# Designing a minibinder against RNA 2'-phosphotransferase

The target is a bacterial RNA 2'-phosphotransferase.

Target sequence: MATNNKRRVDNLSRLMRYILETRPDEFGLVPDKEGYIGLKELLKAINEEPNMAYVRESHIREVLLYNRDGSFEITEKKIRSIKRNFALIDKDQDRVHPPKTLYKGIKRKTYPFILKSGLLPGSNGHVVMTKDKDLAIRTAQRLDQKPIILEIKAGVAAENGISFFLFGDSVYLSDKIPAQFISGPPLPKELPAKKETVDKEREIISGSFILQAERDPDLKRRKNVKKRIERKKGTKKGRKRAEIRISRPHSFF

Starting binder sequence: QRSYLERLYRYFRRFGNEEALRYLRKFMRSRGDRRKARYYLYKLFRVFRRFYSEMLREPSGGTSDDERFYLYFAARRDLRRIRREVQ

Predicted complex (target, then binder):
């Protein structure tokens, strides 16, 4: 019994050390200028790991009780390790040339504003983007059940004077991204809301048909599922982004 | 690119994960067929996730828990890089 609980505490401690000391970027987490990561954001990232869905703030605090060397520092809402093994961001010193395309997930409700005004820095002072589309999807799903995944023409933006900074291996930061460099799915058309149509069965949306992708192609006739990204409209924007919504989280591992 | 595959092969051999080795070999043989490559990579990720769960439950034998943990995430990083290249 006690051995079982101690092993769970030790495993959580190892994951916390990996995230807070070595590779927060692999979890889409960007520390502030003092190295702190929000406790709520840390918990969401931990909960996504196998066998870690049970973790709550009380389990984090239990790890701190067993952390005899005192490497974790916690405030009411933020946590860090003093053994951080990554460079903190220095905007003036670490400008980099970005990949051609970056991705960012956003809350669905903010999409119309972002298409008009671009991506503005969040409370941490940055627009946070990644070259890893799957990471963008995972981090967006922490915020919205049906997020929008934007494609950012980062190469073109850099040629037009936008500065980019690299954090870790896969996360890119900028001060803002003008709307002209952002591509996403088309906005739904909106009608004056006096119409009530009604009988909307779930027949249209039964996304229970991911059969084609999960079969061994050598053993069966496997179906192609590429159609889910055929949302690119206005190719003059040159984005090829599937309408990525919460309704397809099952494709992530 | 080729170095990622070699590191993954060594990793799975070191920890005796024969199912992962089978999917890795099938992935490598599916060169030129994006649909097959994506399928085998998906299966490989599922096997890899199960291996992580087993690692969390069982004591290490000759490799410390810290080292096993670090090697797992390094391998996952390689798998994610390969997935980006196939997309």
């Amino acid at each position: 019994m006690a051995t079982n609980n101690k092993r769970r505490v030790d495993n959580l401690s190892r994951l916390m050390r990996y995230i807070l000391e070595t590779r927060p970027d692999e979890f889409g987490l960007v520390p502030d200028k003092e190295g702190y990561i929000g406790l709520k954001e840390l918990l969401k990232a931990i909960n996504e790991e196998p066998n870690m869905a049970y973790v709550r703030e009380s389990h984090i605090r239990e790890v701190l009780l067993y952390n005899r060397d005192g490497s974790f520092e916690i405030t009411e809402k933020k946590i860090r390790s003093i053994k951080r093994n990554f460079a903190l961001i220095d905007k003036d010193q670490d400008r980099v040339h970005p990949p051609k395309t970056l991705y960012k997930g956003i809350k669905r409700k903010t999409y119309p504003f972002i298409l008009k005004s671009g991506l503005l820095p969040g409370s941490n002072g940055h627009v946070v983007m990644t070259k890893d589309k799957d990471l963008a999807i995972r981090t967006a799903q922490r915020l919205d059940q049906k997020p929008i995944i934007l494609e950012i023409k980062a190469g073109v933006a850099a040629e037009n004077g936008i500065s980019f900074f690299l954090f870790g291996d896969s996360v890119y930061l900028s001060d803002k991204i003008p709307a002209q460099f952002i591509s996403g799915p088309p906005l739904p058309k909106e009608l004056p809301a006096k119409k009530e149509t009604v009988d909307k069965e779930r027949e249209i949306i039964s996304g229970s048909f991911i059969l084609q992708a999960e079969r061994d192609p050598d053993l069966k006739r496997r179906k192609n599922v590429k159609k889910r990204i055929e949302r690119k409209k206005g190719t003059k924007k040159g984005r090829k982004r599937a309408e990525i919504r919460i309704s397809r989280p099952h494709s992530f591992f | 690119q080729r170095s990622y595959l070699e590191r993954l092969y060594r990793y799975f051999r070191r920890f005796g994960n024969e199912e992962a080795l089978r999917y890795l070999r099938k992935f490598m043989r599916s060169r030129g067929d994006r649909r097959k490559a994506r399928y085998y990579l998906y299966k490989l990720f599922r096997v890899f996730r199960r291996f992580y769960s087993e690692m969390l439950r069982e004591p290490s034998g000759g490799t410390s828990d810290d080292e096993r943990f670090y090697l797992y995430f390094a391998a996952r990083r390689d798998l994610r890089r390969i997935r980006r290249e196939v997309q």

All structures and binding effects here are computed estimates that only experiments could confirm.

## Binder helices 2 and 3

Round 1 makes the edit R35Y in helix 3, where binder Arg35 has no stable contact with the target. The variant is predicted to associate about as readily as the incumbent, the best design so far, which is still the starting sequence. The binder shifts and Tyr35 rests against target Gln212, but one added contact is evidently not enough, and the edit is dropped.

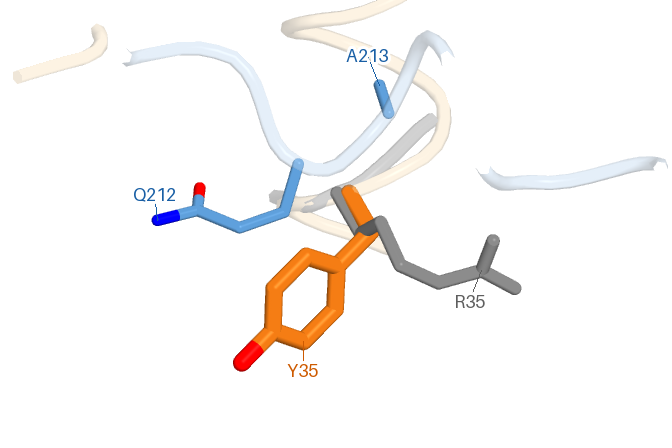
R35Y near target Gln212 and Ala213, with the old binder overlaid on the new pose, the old side chain in gray, the new in orange and target residues in blue. Here and below, any dashes link polar atoms that lie close in one sampled model; the discussion ignores those that don't recur across predictions.

Round 2 tries K26N in helix 2, where Lys26 has no lasting partner on the target. Predicted binding is essentially unchanged, and the incumbent stays. Asn26 finds no partner either, which probably explains why the lost charge matters so little.

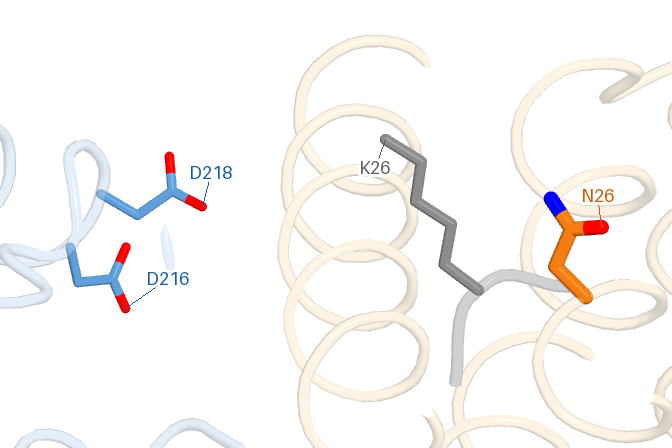
K26N near target Asp216 and Asp218.

Round 3 pairs R34Y with S53T in helix 3. Arg34 does not engage the target, while Ser53 hydrogen-bonds to target Asn51. Introducing both keeps predicted affinity about level, and neither is retained. Tyr34 remains unengaged and Thr53 only grazes target Pro50 and Asn51, so the serine's hydrogen bond appears dispensable.

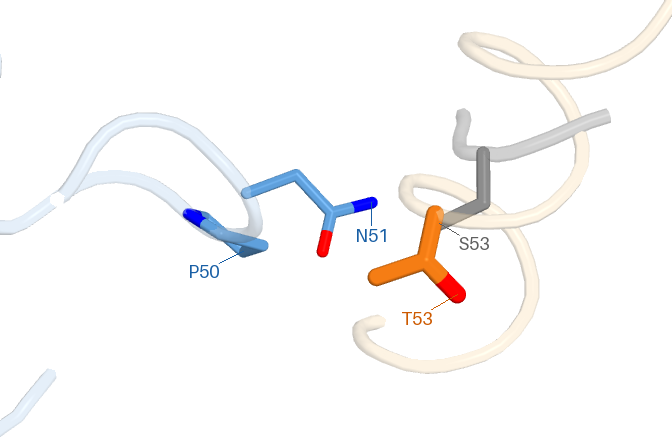
S53T beside target Pro50 and Asn51.

Round 4 combines Y39P and Y42W. Tyr39 makes no persistent contact, whereas Tyr42 lies against target Glu214 and Phe253. When you put both into the binder, computed affinity roughly holds, and the incumbent remains. Neither new residue settles on the target. Proline usually disrupts a helix, so the result suggests that this stretch contributes little in the starting design.

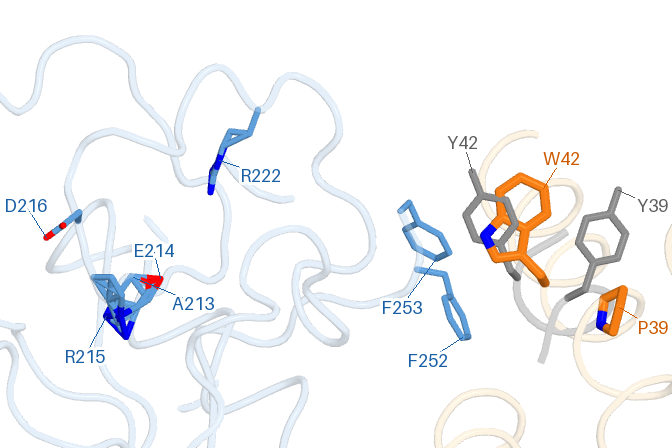
Y42W and Y39P near target Glu214, Arg215, Asp216 and Phe253.

Round 5 makes Y42Q alone, removing the same ring from target Glu214 and Phe253. The variant is expected to associate about as readily as the incumbent and is set aside. Gln42 holds no contact. With both a larger aromatic and a polar side chain tolerated, the original packing is unlikely to be an anchor.

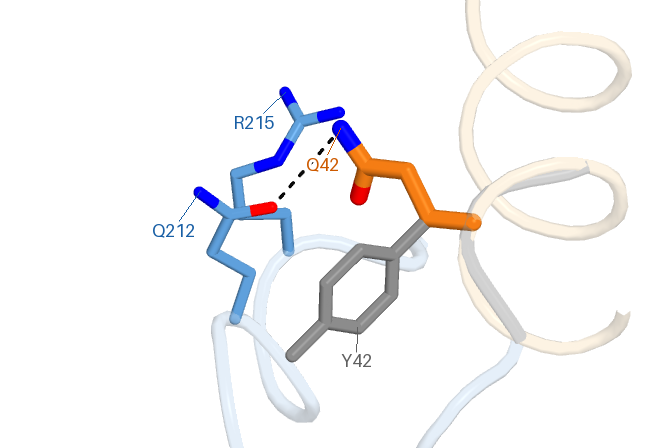
Y42Q near target Gln212 and Arg215, with the old binder overlaid.

Round 6 joins R35E, at an unengaged position, with F45H, whose phenylalanine leans on target Phe253. Modelled binding is reduced, and both edits are discarded. Glu35 has no partner, and His45 merely brushes target Ser208. Either the lost hydrophobic packing or the charge reversal could be responsible.

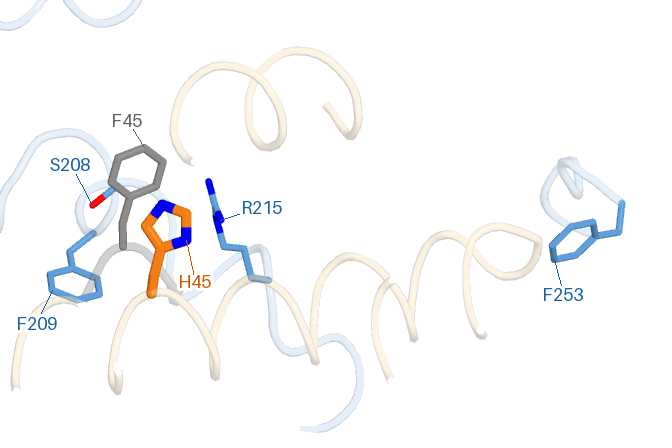
F45H near target Ser208, Phe209 and Phe253.

## Around target Arg14 and Pro50

Round 7 tests S53E with F69E. Ser53 hydrogen-bonds to target Asn51, and Phe69, in helix 4, covers target Arg14 and Leu15. Introducing the pair lowers predicted affinity, so the incumbent stands. Glu53 contacts target Pro50 and Asn51. Glu69 forms a salt bridge with target Arg14 and a hydrogen bond to the Leu15 backbone, but binder Asp66 loses its own bridge to Arg14. The likely cost is giving up a nonpolar ring for a charge that only displaces an existing pairing, although the edits are not separated.

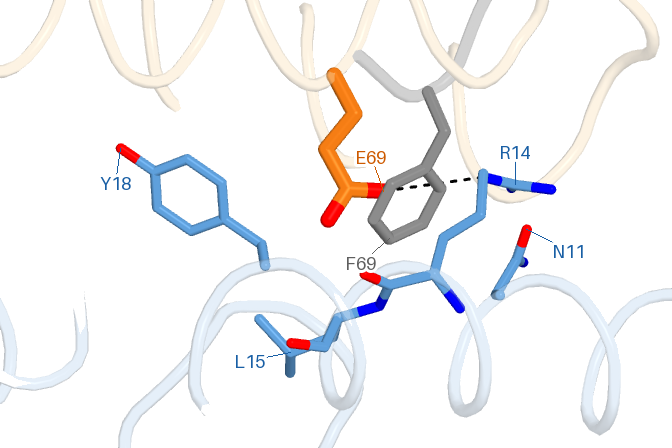
F69E among target Asn11, Arg14, Leu15 and Tyr18.

Round 8 makes Y52F, removing the hydroxyl from a helix 3 ring that sits on target Pro50. With this edit in the binder, predicted affinity rises, and the variant becomes the incumbent. Phe52 keeps the proline contact while the pose adjusts. Binder Arg49 gains a hydrogen bond to the backbone of target Glu48, Leu56 reaches target Met52, and Phe69 reaches target Asn11. A hydroxyl is costly to bury without a partner, so its removal may let the helices seat more closely.

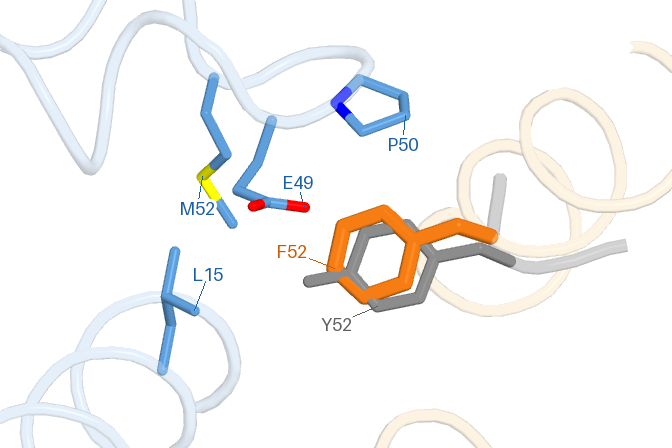
Y52F among target Leu15, Glu49, Pro50 and Met52.

Round 9 combines R49Q and R76D. Arg49 touches target Pro50 and bonds to the Glu48 backbone, while Arg76, in helix 4, forms a salt bridge with target Glu49. The variant is predicted to associate far less readily than the incumbent and is rejected. The binder moves, with Gln49 hydrogen-bonding to the backbone of target Ser206 and Asp76 to target Ser208. Binder Arg81 also loses its bridge to target Asp169. Removing two positive charges beside an acidic patch, and adding a negative one, plausibly unseats the binder.

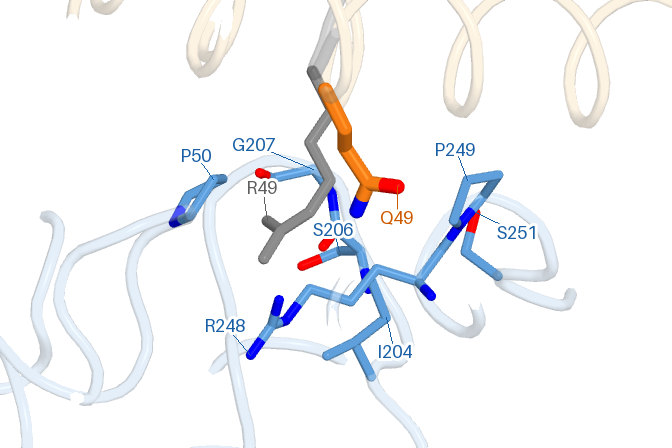
R49Q near target Pro50, Ser206 and Gly207.

Round 10 pairs D65Y with R83M, at opposite ends of helix 4. Asp65 forms salt bridges with target Arg7 and Arg14, and Arg83 forms one with target Asp134, though it also lies near the like-charged target Arg138. Computed binding is greatly reduced, and neither edit is kept. Tyr65 only packs against target Arg14, Met83 meets target Phe253, and binder Arg49 loses its hold on target Glu48 and Pro50. The helix has probably lost an electrostatic tether at each end.

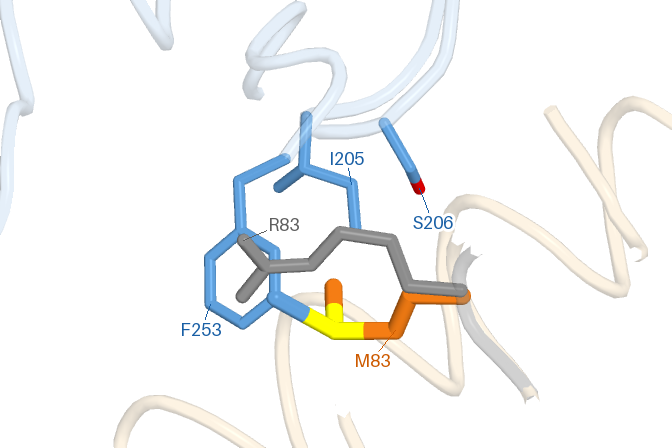
R83M near target Ile205, Ser206 and Phe253, with the old binder overlaid.

Round 11 brings together S53I and Y70N. Ser53 has its hydrogen bond to target Asn51, and Tyr70, in helix 4, has no regular contact. Introducing them leaves predicted affinity much the same, and the incumbent is retained. Ile53 lies against target Pro50 and Asn51, and Asn70 skims target Tyr18. The new packing may offset the lost polar contacts, which include the bridge from binder Arg81 to target Asp169.

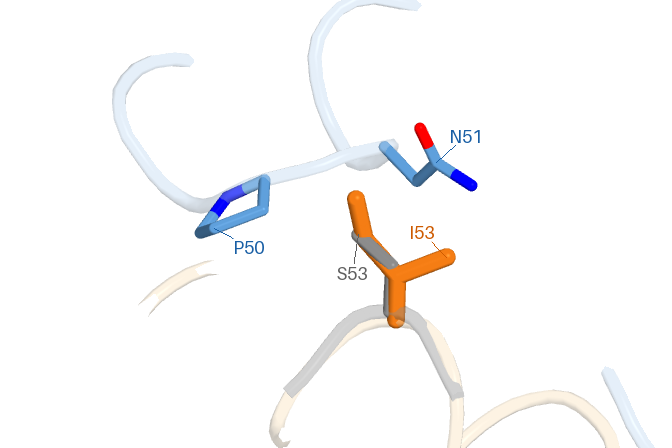
S53I beside target Pro50 and Asn51, with the old binder overlaid.

Round 12 tests D65Y by itself, replacing the aspartate that pairs with target Arg7 and Arg14. When you make this edit, modelled affinity falls, so it is dropped. Tyr65 rests against target Arg14 but replaces neither salt bridge, which suggests that this site prefers a negative charge. The loss is milder than in round 10, implying that R83M adds to the damage there.

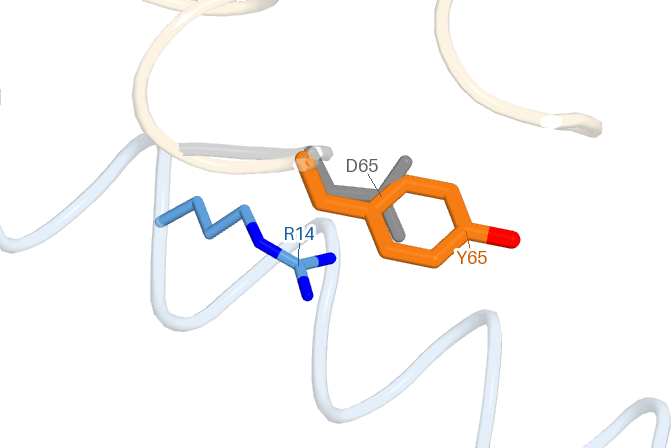
D65Y beside target Arg14, with the old binder overlaid.

## The aromatic and charged face of helices 3 and 4

Round 13 combines F45Y and R81F. In the incumbent's pose Phe45 has no stable contact, while Arg81 pairs with target Asp169. The variant is expected to associate much less readily, and the incumbent stays. Tyr45 meets target Phe209 and Leu211, Phe81 finds no partner, and binder Arg84 stops packing against target Asp132. The end of helix 4 may be loosening, but the missing Asp169 bridge is an incomplete explanation, since round 11 loses it without a clear penalty.

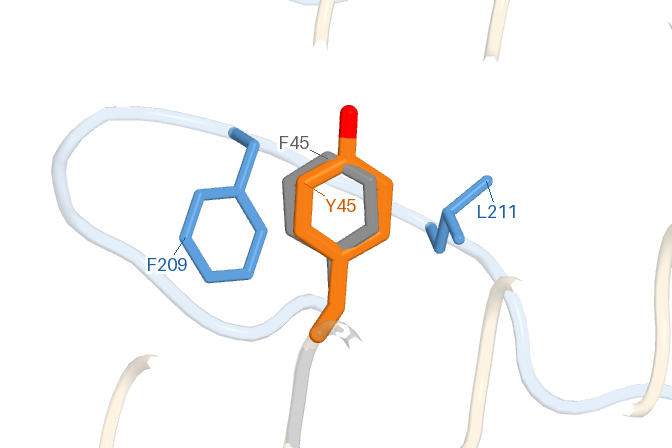
F45Y beside target Phe209 and Leu211, with the old binder overlaid.

Round 14 makes F73I in the middle of helix 4, where Phe73 spans target Leu15 and Tyr18. Predicted binding is reduced, and the phenylalanine is kept. Ile73 touches only Tyr18, and binder Leu56 loses its hydrogen bond to target Asn11 and its contact with target Met52. The shorter, branched side chain probably underfills this hydrophobic patch, and new helix 3 contacts with target residues 215 to 217 do not compensate.

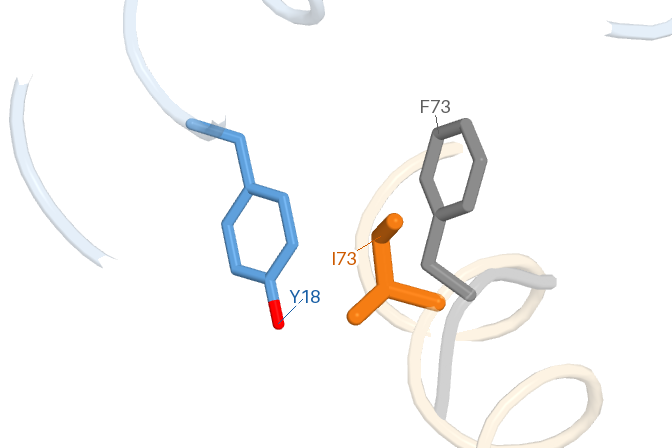
F73I beside target Tyr18, with the old binder overlaid.

Round 15 pairs F45Y, at the unengaged Phe45, with R68K, whose helix 4 arginine sits close to the like-charged target Arg7. Introducing both lowers computed affinity, and they are discarded. Neither new residue holds a contact, while binder Leu56 leaves target Met52 and Arg81 leaves target Asp169. The edited residues' own contacts do not explain the decline. All three variants that replace Phe45 fare worse, but each carries a second edit.

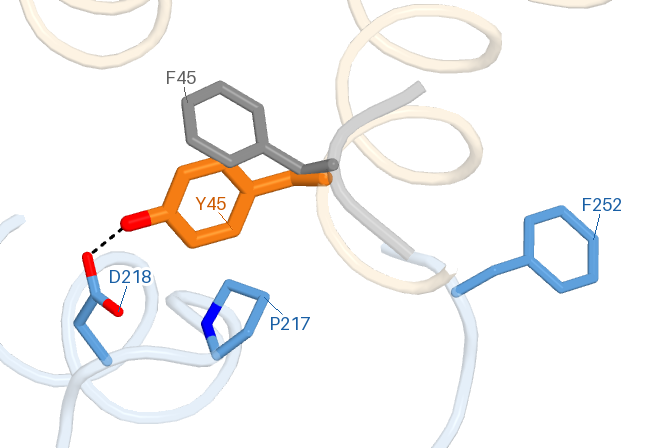
F45Y near target Pro217, Asp218 and Phe252.

Round 16 tries L56F with F69L. Leu56 packs against target Asn11 and Met52, and its backbone hydrogen-bonds to target Arg7 and Asn11. Phe69 covers target Asn11, Arg14 and Leu15. When you exchange these side chains, predicted affinity falls sharply, and the incumbent remains. Phe56 retains only the Asn11 packing, and Leu69 touches only Arg14. The binder's composition is unchanged, so shape appears to matter here beyond hydrophobicity.

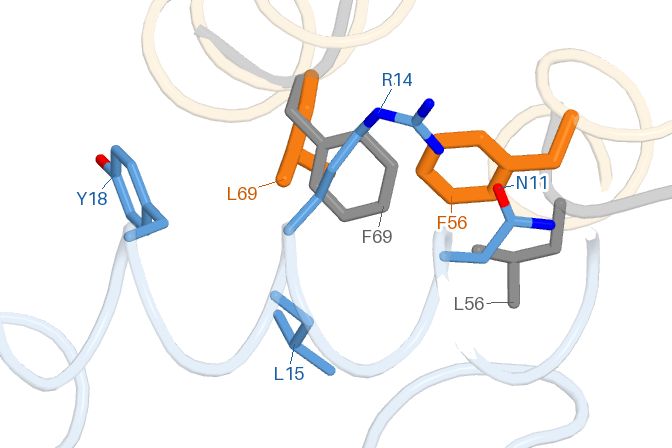
L56F and F69L among target Asn11, Arg14, Leu15 and Tyr18, with the old binder overlaid.

Round 17 combines D65E and R84M. Asp65 bridges target Arg7 and Arg14. Arg84 lies against target Lys131 and Asp132, pairing with the aspartate but sharing the lysine's charge. The variant is predicted to associate more readily and becomes the incumbent. Glu65 keeps the Arg7 bridge and packs against Arg14, though it no longer bridges to it. Met84 preserves both packing contacts without a charge. Binder Phe73 also reaches target Phe27, and Arg80 bonds to the backbone of target Glu26. Relieved repulsion at 84 or a longer acid at 65 could explain the gain, and neither is tested alone.

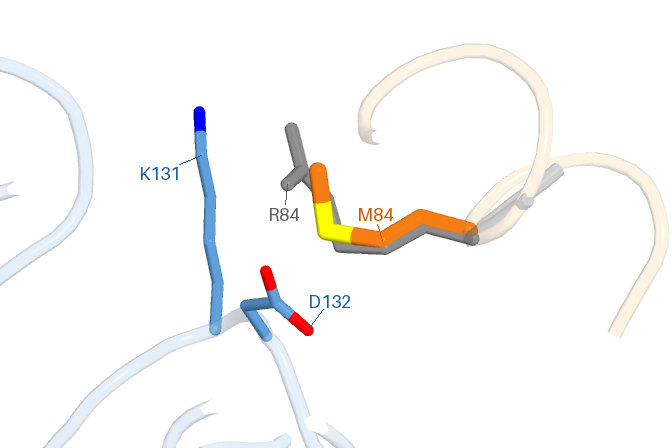
R84M beside target Lys131 and Asp132, with the old binder overlaid.

Round 18 makes F69M, replacing the ring that covers target Asn11, Arg14 and Leu15. Modelled binding is greatly reduced, and the edit is rejected. Met69 still touches Arg14 and Leu15 but misses Asn11, and as the binder shifts it loses polar links to target Arg7, Glu26 and Asp169. Together with the glutamate and leucine variants, this suggests that the site needs a broad, rigid ring.

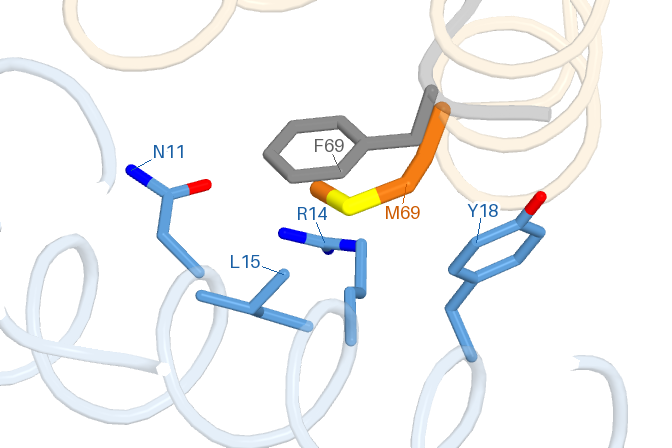
F69M among target Asn11, Arg14, Leu15 and Tyr18.

## What the target wants from a binder

The best design overall is the round 17 variant, carrying Y52F, D65E and R84M. It is predicted to bind far better than the starting design, with a confidently modelled interface.

Final binder sequence: QRSYLERLYRYFRRFGNEEALRYLRKFMRSRGDRRKARYYLYKLFRVFRRFFSEMLREPSGGTSEDERFYLYFAARRDLRRIRMEVQ

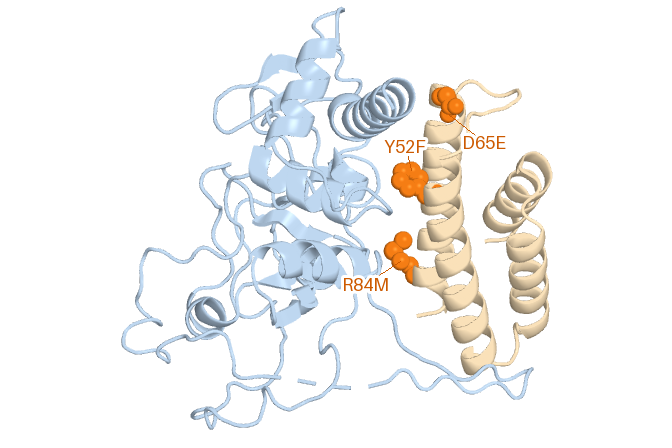
The final complex, with the target in pale blue, the binder in pale orange and the side chains that differ from the start as orange spheres.

The predictions favor a hydrophobic center. Binder Phe69 covers target Asn11, Arg14 and Leu15, and Phe73 covers target Leu15, Tyr18 and Phe27. Single edits support keeping both rings. On helix 3, phenylalanine is preferred to tyrosine at 52, against target Pro50, with Leu56 nearby on target Asn11 and Met52.

Around that center, the predictions favor complementary charge. An acid at binder position 65 faces target Arg7, and Asp66 pairs with target Arg14 and Arg17. Binder Arg49, Arg76, Arg81 and Arg83 meet target Glu48, Glu49, Asp169 and Asp134 respectively, though their support comes only from paired edits. Neutral Met84 appears to suit the mixed charges of target Lys131 and Asp132, at least alongside Glu65.

Binder positions 26, 42 and 53 look comparatively permissive. The predictions argue against non-aromatic replacements at 69 or 73, against trading the acid at 65 for a ring, and against stripping positive charge from positions that face the target's acids.